The target was a trehalose utilisation protein from Bacillales, possibly a single domain of it: MKSIYAIVGDYYHAEEPIRQSLNLAMKPLIDSGSYTLEYISAEELMERLATKPAAVILFKEDRINPKDEIIQSWLTEDISAAIVRYVEEGGGFLNWHSGLASYPPDSAFVNMLRGYFISHPPKNQVVRYQGTLPLDNSKEGSKEITFEIMDEHYFVSCDEANTSVFLRSASIDGSSIAGWQHPFGQGKVCCVTPAHNKEGLLHDSMIELLQSSVQAVL

The starting binder was a 121-residue nanobody: QVQLVESGGGLVQAGGSLRLSCAASGFTSPRRFPRWYRQAPGKEREWVAAIIWKTGSTYYADSVKGRFTISRDNAKNTVYLQMNSLKPEDTAVYYCNVREYLGSGRYKDYWGQGTQVTVSA

Computed backbone of the complex, before any changes:
């Protein structure tokens, strides 16, 4: 039995809808007895990485206090280096929605992700996501996924030459990459941009995407 | 005392060019992340371009890729935004922003007062 740790929730993202979404996506893995899911705090991460979990899931932006004049980051350079080392040594890392936000673009962490959050329009939009599920790259006819949610439209920058893009997003505000994955050292990285609100997080296709994305880093 | 002063805005015809400057002073840290934002009438402020001060790596919003170039001059502590092939939808107040990393996981954002860019049809 292998452990999966999740760090979810921040100033702008209530923890409960995120847990509901991830619990649904993880249910088959948990019920099989192959994995356990444990929600941990950002403060526990350094100690918990030493236990060599099968994967870490992050839905938390960098800023502890985004409304203040002087911002405190939770992801210090030491924590950033520890995450990168953990993944290089075989760990799985799923970076989900706000797990892309506010991190310094020159950090080892963002370099590992090969992408980062640029912005979102302030108004929610109907956002169409289209692509394939990241579960099984080797099979002919990888499963396609298409869905729409009324949500924040995340725009990202992505190092497309050094990663595999599997999902894209579009709205009246433009288009963006919305999901990418790549090996990193002996480990695996997957990043997905949906979703902000409860309705988006609990959409059936979002649950399917999330389940596949977790499996992609295992 | 950190000061950011934008300049170079003005009125230009569609297809024309402008170069914005952001003169910066008073920073105590060499680790900085300059960015340009803009705010069109009746719209929210949106990100336009960014440059990592140390490496010179540049990043752009999709709406301006290929038309705008961000750069910096270390000696003058100045960030530039070269705007080519301007369109009426580029009309906005352009703001310089610099994030200064203070160490120990702390950082602070600084904003200029903005400079108006108007692109006529």
């Amino acid at each position: 039995m292998k452990s999966i740790y999740a760090i979810v929730g921040d100033y702008y993202h209530a923890e409960e809808p995120i847990r509901q979404s991830l619990n649904l996506a993880m249910k088959p893995l948990i019920d099989s007895g192959s994995y356990t899911l444990e929600y941990i705090s950002a403060e526990e991460l350094m100690e918990r990485l030493a236990t060599k979990p099968a994967a870490v899931i992050l839905f938390k932006e960098d800023r502890i206090n985004p409304k203040d004049e002087i911002i405190q980051s939770w992801l210090t350079e030491d924590i950033s280096a520890a995450i990168v080392r953990y993944v290089e040594e075989g760990g799985g890392f799923l970076n989900w929605h706000s797990g892309l936000a506010s991190y310094p673009p020159d950090s080892a962490f963002v370099n590992m992700l090969r992408g980062y959050f640029i912005s979102h329009p302030p108004k929610n939009q109907v956002v169409r996501y289209q692509g394939t599920l990241p579960l099984d790259n080797s099979k002919e006819g990888s499963k396609e996924i298409t869905f729409e949610i009324m949500d924040e439209h995340y725009f990202v920058s992505c190092d497309e030459a050094n990663t595999s893009v599997f999902l894209r997003s579009a709205s009246i505000d433009g288009s963006s990459i919305a999901g990418w994955q790549h090996p990193f050292g002996q480990g695996k990285v997957c990043c997905v941009t949906p979703a902000h609100n409860k309705e988006g997080l609990l959409h059936d296709s979002m649950i399917e995407l999330l389940q596949s994305s977790v499996q992609a880093v295992l | 005392q950190v000061q950011l002063v934008e300049s170079g805005g003005g009125l230009v015809q569609a297809g024309g060019s402008l170069r914005l400057s952001c003169a910066a002073s008073g920073f105590t840290s060499p680790r900085r992340f300059p960015r340009w934002y803009r705010q069109a009438p009746g719209k929210e402020r949106e990100w336009v371009a960014a440059i990592i001060w140390k490496t010179g790596s540049t990043y752009y919003a999709d709406s301006v890729k290929g038309r705008f170039t961000i750069s910096r001059d270390n000696a003058k502590n100045t960030v530039y935004l070269q705007m080519n092939s301007l369109k009426p939808e580029d009309t906005a107040v352009y703001y310089c922003n610099v994030r200064e990393y203070l160490g120990s996981g702390r950082y602070k954002d600084y904003w200029g007062q903005g400079t108006q860019v108007t692109v006529s049809a």

The site combined the target's Ile71–Ser73 strand and flanking residues, its Pro104–Asp106 loop, and a patch around Tyr116 and Ile118. The binder's CDR3 paired with the strand through its backbone, CDR1 and CDR2 met the loop, and CDR2 and the framework covered the patch. Numbering is sequential along each chain and follows no antibody scheme. All structures and binding effects were computed, not measured.

## Mutant 1

The combination R31S, I52N and Y59L ranked worse than the starting parent and could not be placed reliably. In the parent, CDR1 Arg31 formed salt bridges with target Glu77 and Asp106, while CDR2 Ile52 lay against target Pro105 and Asp106, and Tyr59 against target Tyr116. Lost charge pairing and lost packing were both plausible causes.

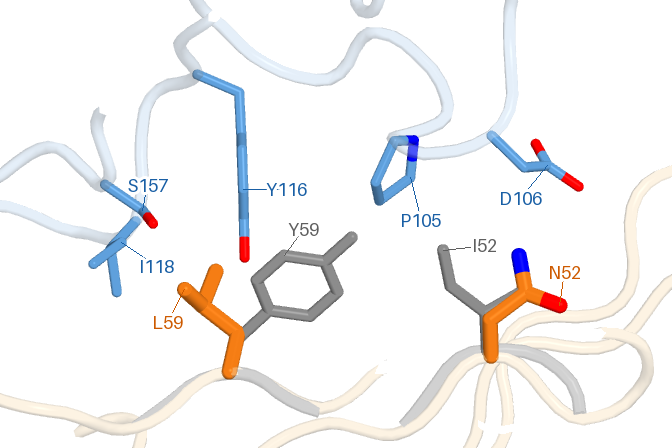
Y59L and I52N are overlaid on the parent's pose, with old side chains gray, new ones orange, and target Pro105, Asp106, Tyr116, Ile118 and Ser157 blue. Throughout, dashed lines are the polar contacts of just the one model drawn; the discussion ignores those that don't recur across predictions.

## Mutant 2

Predicted affinity fell with D109K in CDR3, and the binding mode became uncertain. Binder Asp109 had no consistent target partner, so direct contacts did not explain the cost of reversing its charge.

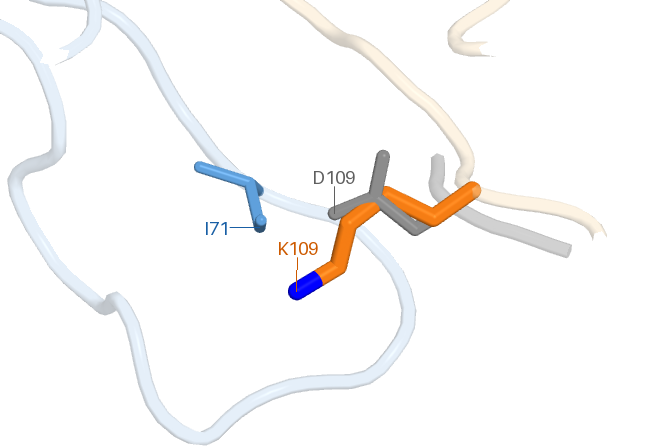
D109K is shown with target Ile71.

## Mutant 3

G105V in CDR3 was predicted to be neutral and was not kept. Valine preserved backbone pairing with target Ser73 and added packing against Ser73 and Thr76, but binder residues 104 and 105 lost their backbone hydrogen bonds to target Gln72. The gain and loss may have cancelled.

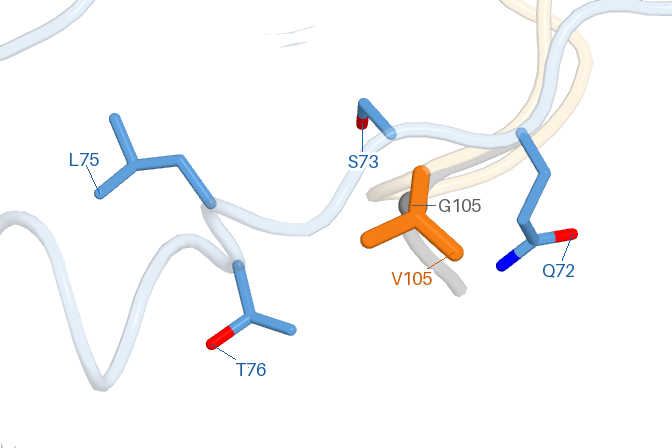
G105V appears beside target Gln72, Ser73, Leu75 and Thr76.

## Mutant 4

Together, R31K, R99K and G105P ranked far worse, with no dependable pose. Both lysines preserved positive charge, whereas proline restricted the CDR3 backbone and removed its amide hydrogen where glycine had bonded to target Gln72 and Ser73. That made proline the likeliest cause, though it was not isolated.

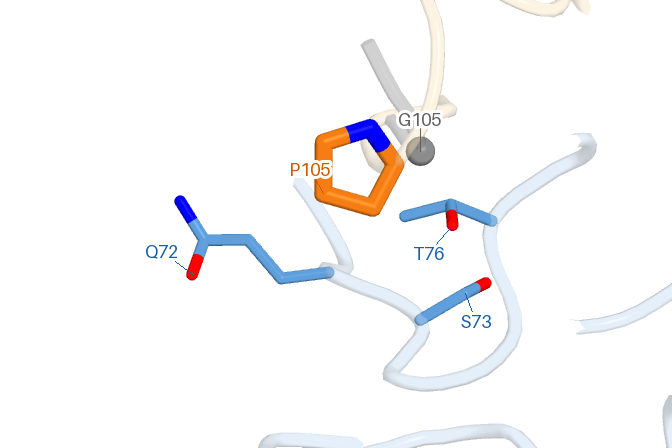
G105P is shown with target Gln72, Ser73 and Thr76.

## Mutant 5

The CDR3 pair R99Q and S104P had a negative predicted effect and left the pose unresolved. Binder Arg99 had only grazed target Ser102, while the backbone of binder Ser104 bonded to target Gln72. Proline may have disturbed that geometry, but either replacement could have contributed.

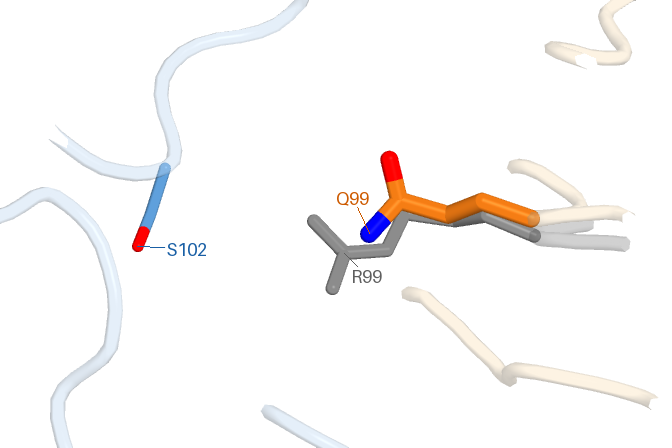
R99Q appears near target Ser102.

## Mutant 6

I52P with S104F left the ranking about level, so the parent stayed. Binder Pro52 touched target Asp106 but not Pro105, and Phe104 retained the backbone bond to target Gln72. The pose shifted: binder Phe33 moved from target Pro105 to Asp106, and framework Trp47 gained target Pro105 and Tyr116. Perhaps offsetting this, binder Arg31 lost its salt bridge to target Asp106, and framework Glu44 left target Pro122.

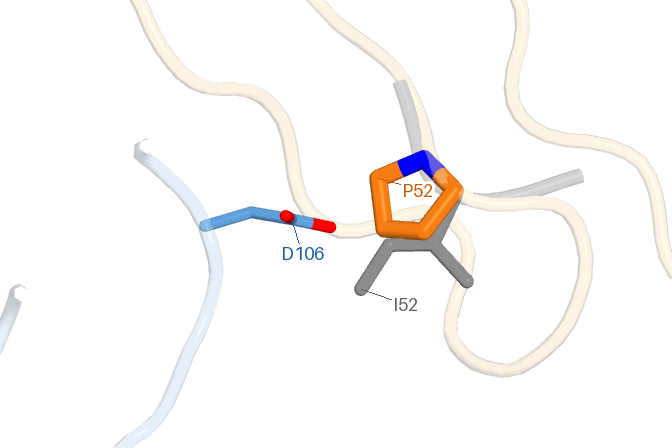
I52P is shown near target Asp106, with the parent overlaid on the new pose.

## Mutant 7

L102E in CDR3 was predicted to be deleterious, and no convincing complex emerged. The leucine had lightly brushed target Ile70, a nonpolar neighbour probably ill suited to a carboxylate.

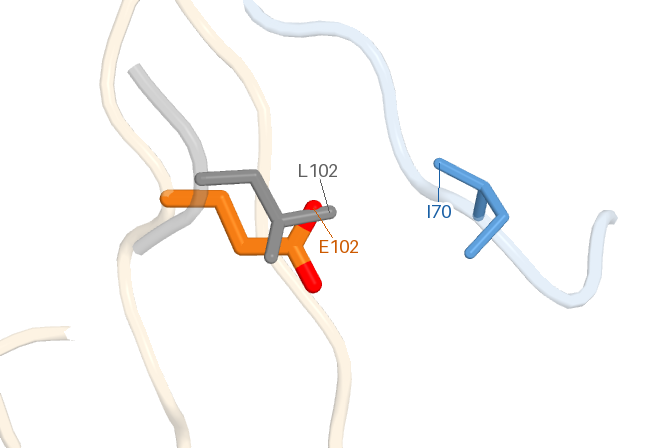
L102E appears beside target Ile70.

## Mutant 8

With G105N and Y107W in CDR3, predicted affinity rose, and this mutant became the parent. Binder Asn105 kept glycine's backbone bonds, added hydrogen bonds to the backbone of target Ser73 and Leu75, and rested against Ser73 and Thr76. Binder Trp107 kept backbone pairing with target Ile71, trading tyrosine's packing against target Arg63 and Ile71 for contact with Pro104 and a hydrogen bond to Ser73.

Elsewhere, binder Phe33 gained target Pro104 and Asp106, Leu102 settled against target Ile70, and Tyr101 lost target Pro104. The amide and indole donors seemed suited to this polar strand edge, though neither could be credited alone.

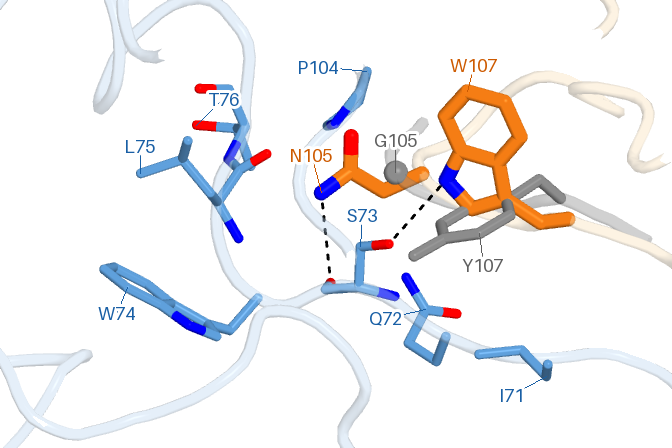
G105N and Y107W are shown with target Ile71 through Thr76 and Pro104.

## Mutant 9

F33V plus N105V sharply lowered predicted affinity and gave no trustworthy pose. Valine could replace neither the CDR1 ring lying across target Pro104–Asp106 nor asparagine's side-chain hydrogen bonds. Its earlier tolerance at binder position 105 cast suspicion on F33V, although that comparison had been with glycine.

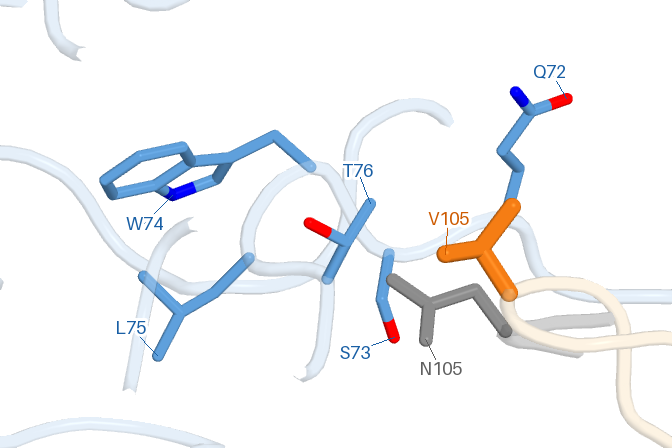
N105V appears beside target Gln72 through Thr76.

## Mutant 10

The mutant carrying I52V, R106W and D109H ranked worse. Binder Val52 still met target Pro105, Trp106 spread from target Ile70 onto Ile71 and Gln72, and His109 made only glancing contact. Binder Arg99 even gained a salt bridge to target Asp62. Losses may have outweighed this: binder Arg31, Leu102 and Ser104 lost their respective contacts with target Pro104, Ile70 and Gln72.

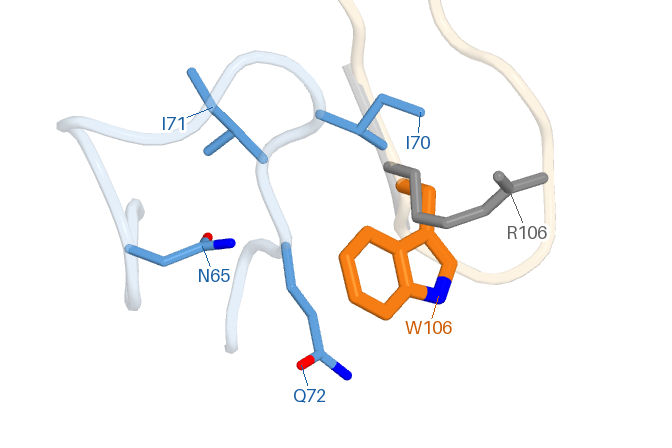
R106W is shown with target Asn65, Ile70, Ile71 and Gln72.

## Mutant 11

F33Q, Y59I and N105M were predicted to be strongly deleterious together, and placement was uncertain. They removed the rings facing the target's proline loop and Tyr116 patch, along with the amide bonded to target Ser73 and Leu75, probably weakening several parts of the interface at once.

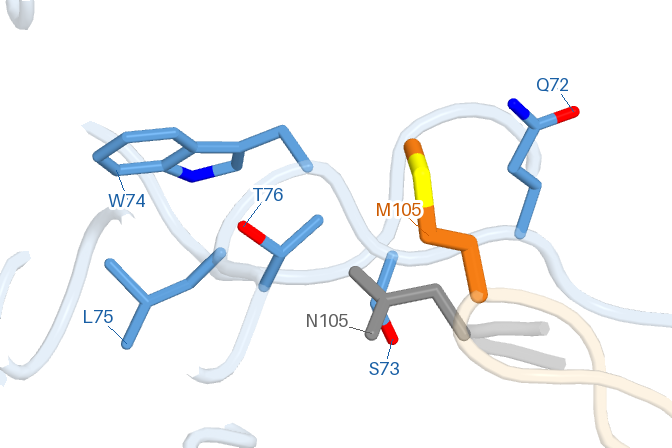
N105M appears beside target Gln72 through Thr76.

## Mutant 12

R99Y in CDR3 was predicted to be beneficial and was carried forward. In the parent, binder Arg99 sat near target Arg63, whereas tyrosine just skimmed Arg63 and Ile71. Relief of charge repulsion was a likelier reason than new packing. Glutamine had also removed this charge in mutant 5, but in an earlier parent and alongside a proline that could have masked any benefit.

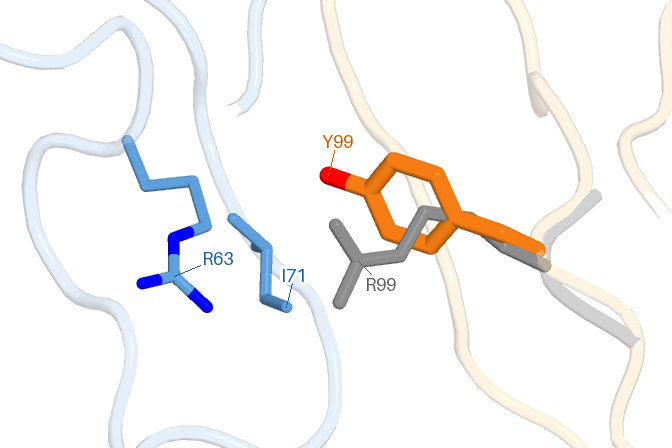
R99Y is shown with target Arg63 and Ile71.

## Mutant 13

The CDR2 replacements K54R, S57K and Y59R had a positive predicted effect, giving a new parent. Binder Tyr59 had most recently rested on target Ile118 and Ser157; arginine instead lay against target Tyr116 and hydrogen-bonded to it. Binder positions 54 and 57 had no persistent contacts before or after, which suggested, without isolating it, a contribution from Arg59.

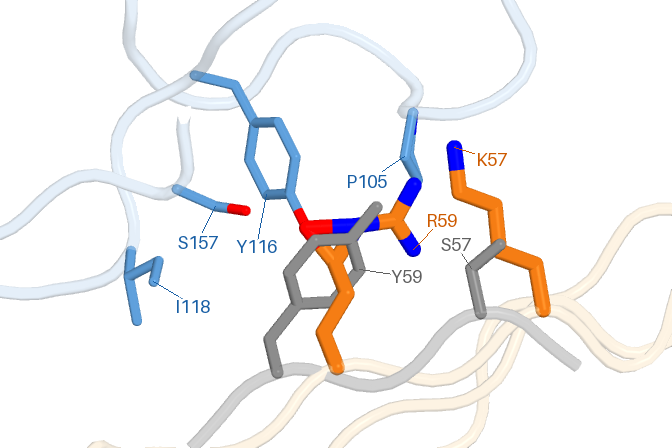
Y59R and S57K appear with target Pro105, Tyr116, Ile118 and Ser157.

## Mutant 14

Predicted affinity held roughly steady with R59Y, E100Y and R106L, which were not adopted. Binder Tyr59 touched target Tyr116 and Ser157 without arginine's hydrogen bond, Tyr100 found no stable partner, and Leu106 covered target Ile70 and Gln72. Added packing may have compensated for CDR3 losing some backbone bonds to target Gln72 and Ser73.

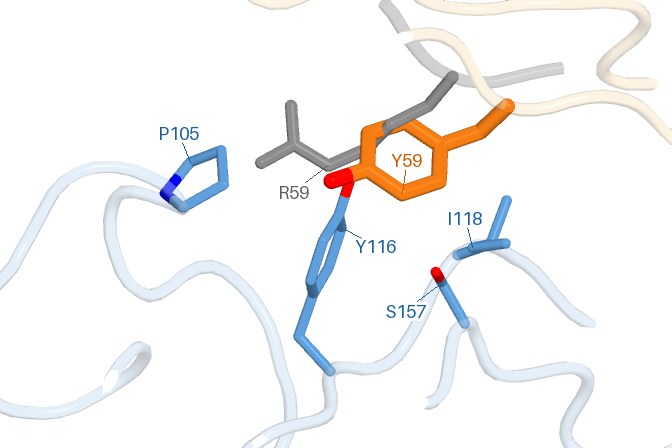
R59Y is shown with target Pro105, Tyr116, Ile118 and Ser157.

## Mutant 15

S104N was predicted to be neutral, leaving the parent in place. The bond to target Gln72 persisted. It came from the binder's backbone, which probably explained why serine, asparagine and, earlier, phenylalanine were all accommodated.

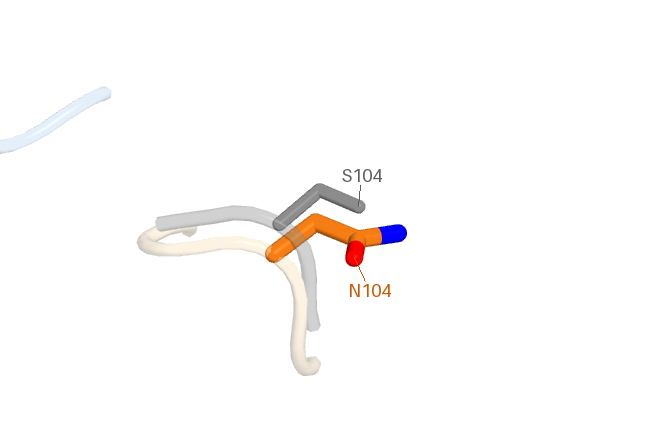
S104N is shown with no target residue close enough to draw.

## Mutant 16

Predicted affinity fell steeply with F33M, N105Q and K108R. Binder Met33 reached only target Pro105, where phenylalanine had spanned Pro104–Asp106. Binder Gln105 kept most hydrogen bonding but lost packing against target Ser73, and Arg108 preserved the salt bridge to target Glu69. The missing ring was the clearest structural loss, though not a proven cause.

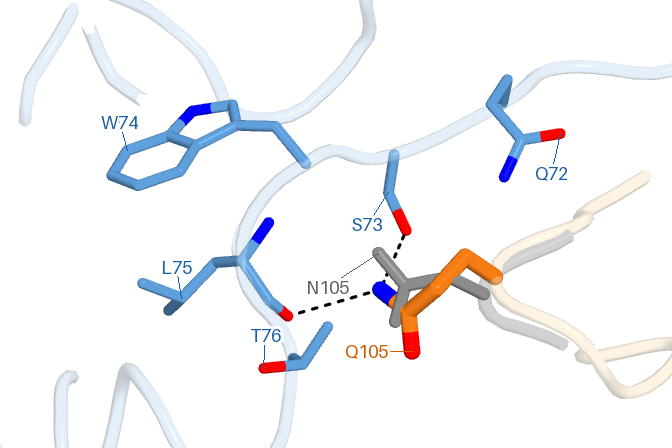
N105Q appears beside target Gln72 through Thr76.

## Mutant 17

Combining F33R, N105S and R106Y ranked far worse, without a credible pose. A flexible, charged chain replaced the ring on the target's prolines, and serine had less reach toward the target strand. Either could have mattered, as could the new ring at the position facing target Ile70.

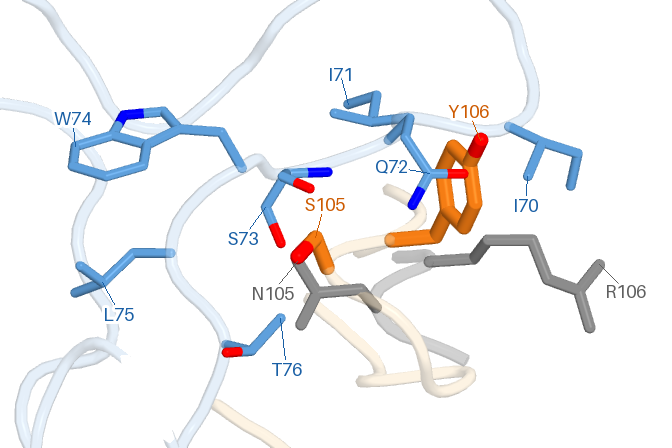
N105S and R106Y are overlaid on the parent's pose beside target Ile70 through Thr76.

## Mutant 18

R31K, F33Y and N105D had little net predicted effect and were not retained. Binder Tyr33 preserved packing across target Pro104–Asp106 and added a hydrogen bond to Asp106. Binder Lys31 kept only the salt bridge to target Glu77, while Asp105 kept its backbone bonds but lost the side-chain ones. Tolerance of those losses suggested that ring removal at binder position 33 had contributed to the earlier steep falls.

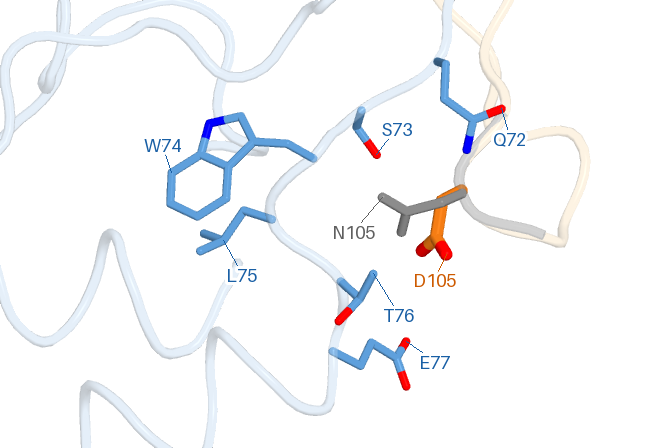
N105D is shown with target Gln72 through Glu77.

## Final design

Mutant 13 was the overall best and ranked far better than the start, carrying K54R, S57K, Y59R, R99Y, G105N and Y107W in a confidently modelled complex: QVQLVESGGGLVQAGGSLRLSCAASGFTSPRRFPRWYRQAPGKEREWVAAIIWRTGKTRYADSVKGRFTISRDNAKNTVYLQMNSLKPEDTAVYYCNVYEYLGSNRWKDYWGQGTQVTVSA

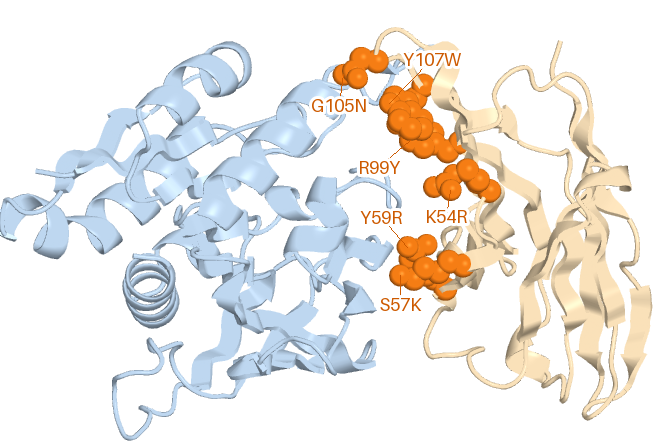
The final complex shows the target in pale blue and the binder in pale orange, with side chains changed from the start as orange spheres.

The predictions favored a CDR3 whose backbone paired with target Ile71–Ser73, reinforced by hydrogen-bonding side chains at binder positions 105 and 107, best as asparagine and tryptophan together. They also favored an aromatic ring at binder position 33 over target Pro104–Asp106. Every nonaromatic replacement there accompanied a large predicted loss, although position 105 always changed too.

Around this core, the preferred binder had positive residues at 31, facing target Glu77 and Asp106, and at 108, facing target Glu69, with uncharged Tyr99 near target Arg63. Arginine or tyrosine at binder position 59 suited target Tyr116. Binder Glu44, Trp47, Ile52, Leu102 and Arg106 supplied further packing.

The predictions argued against glutamate at binder position 102, lysine at 109 and, less certainly because other replacements came with it, proline at 104 or 105, where the binder's backbone met the target strand.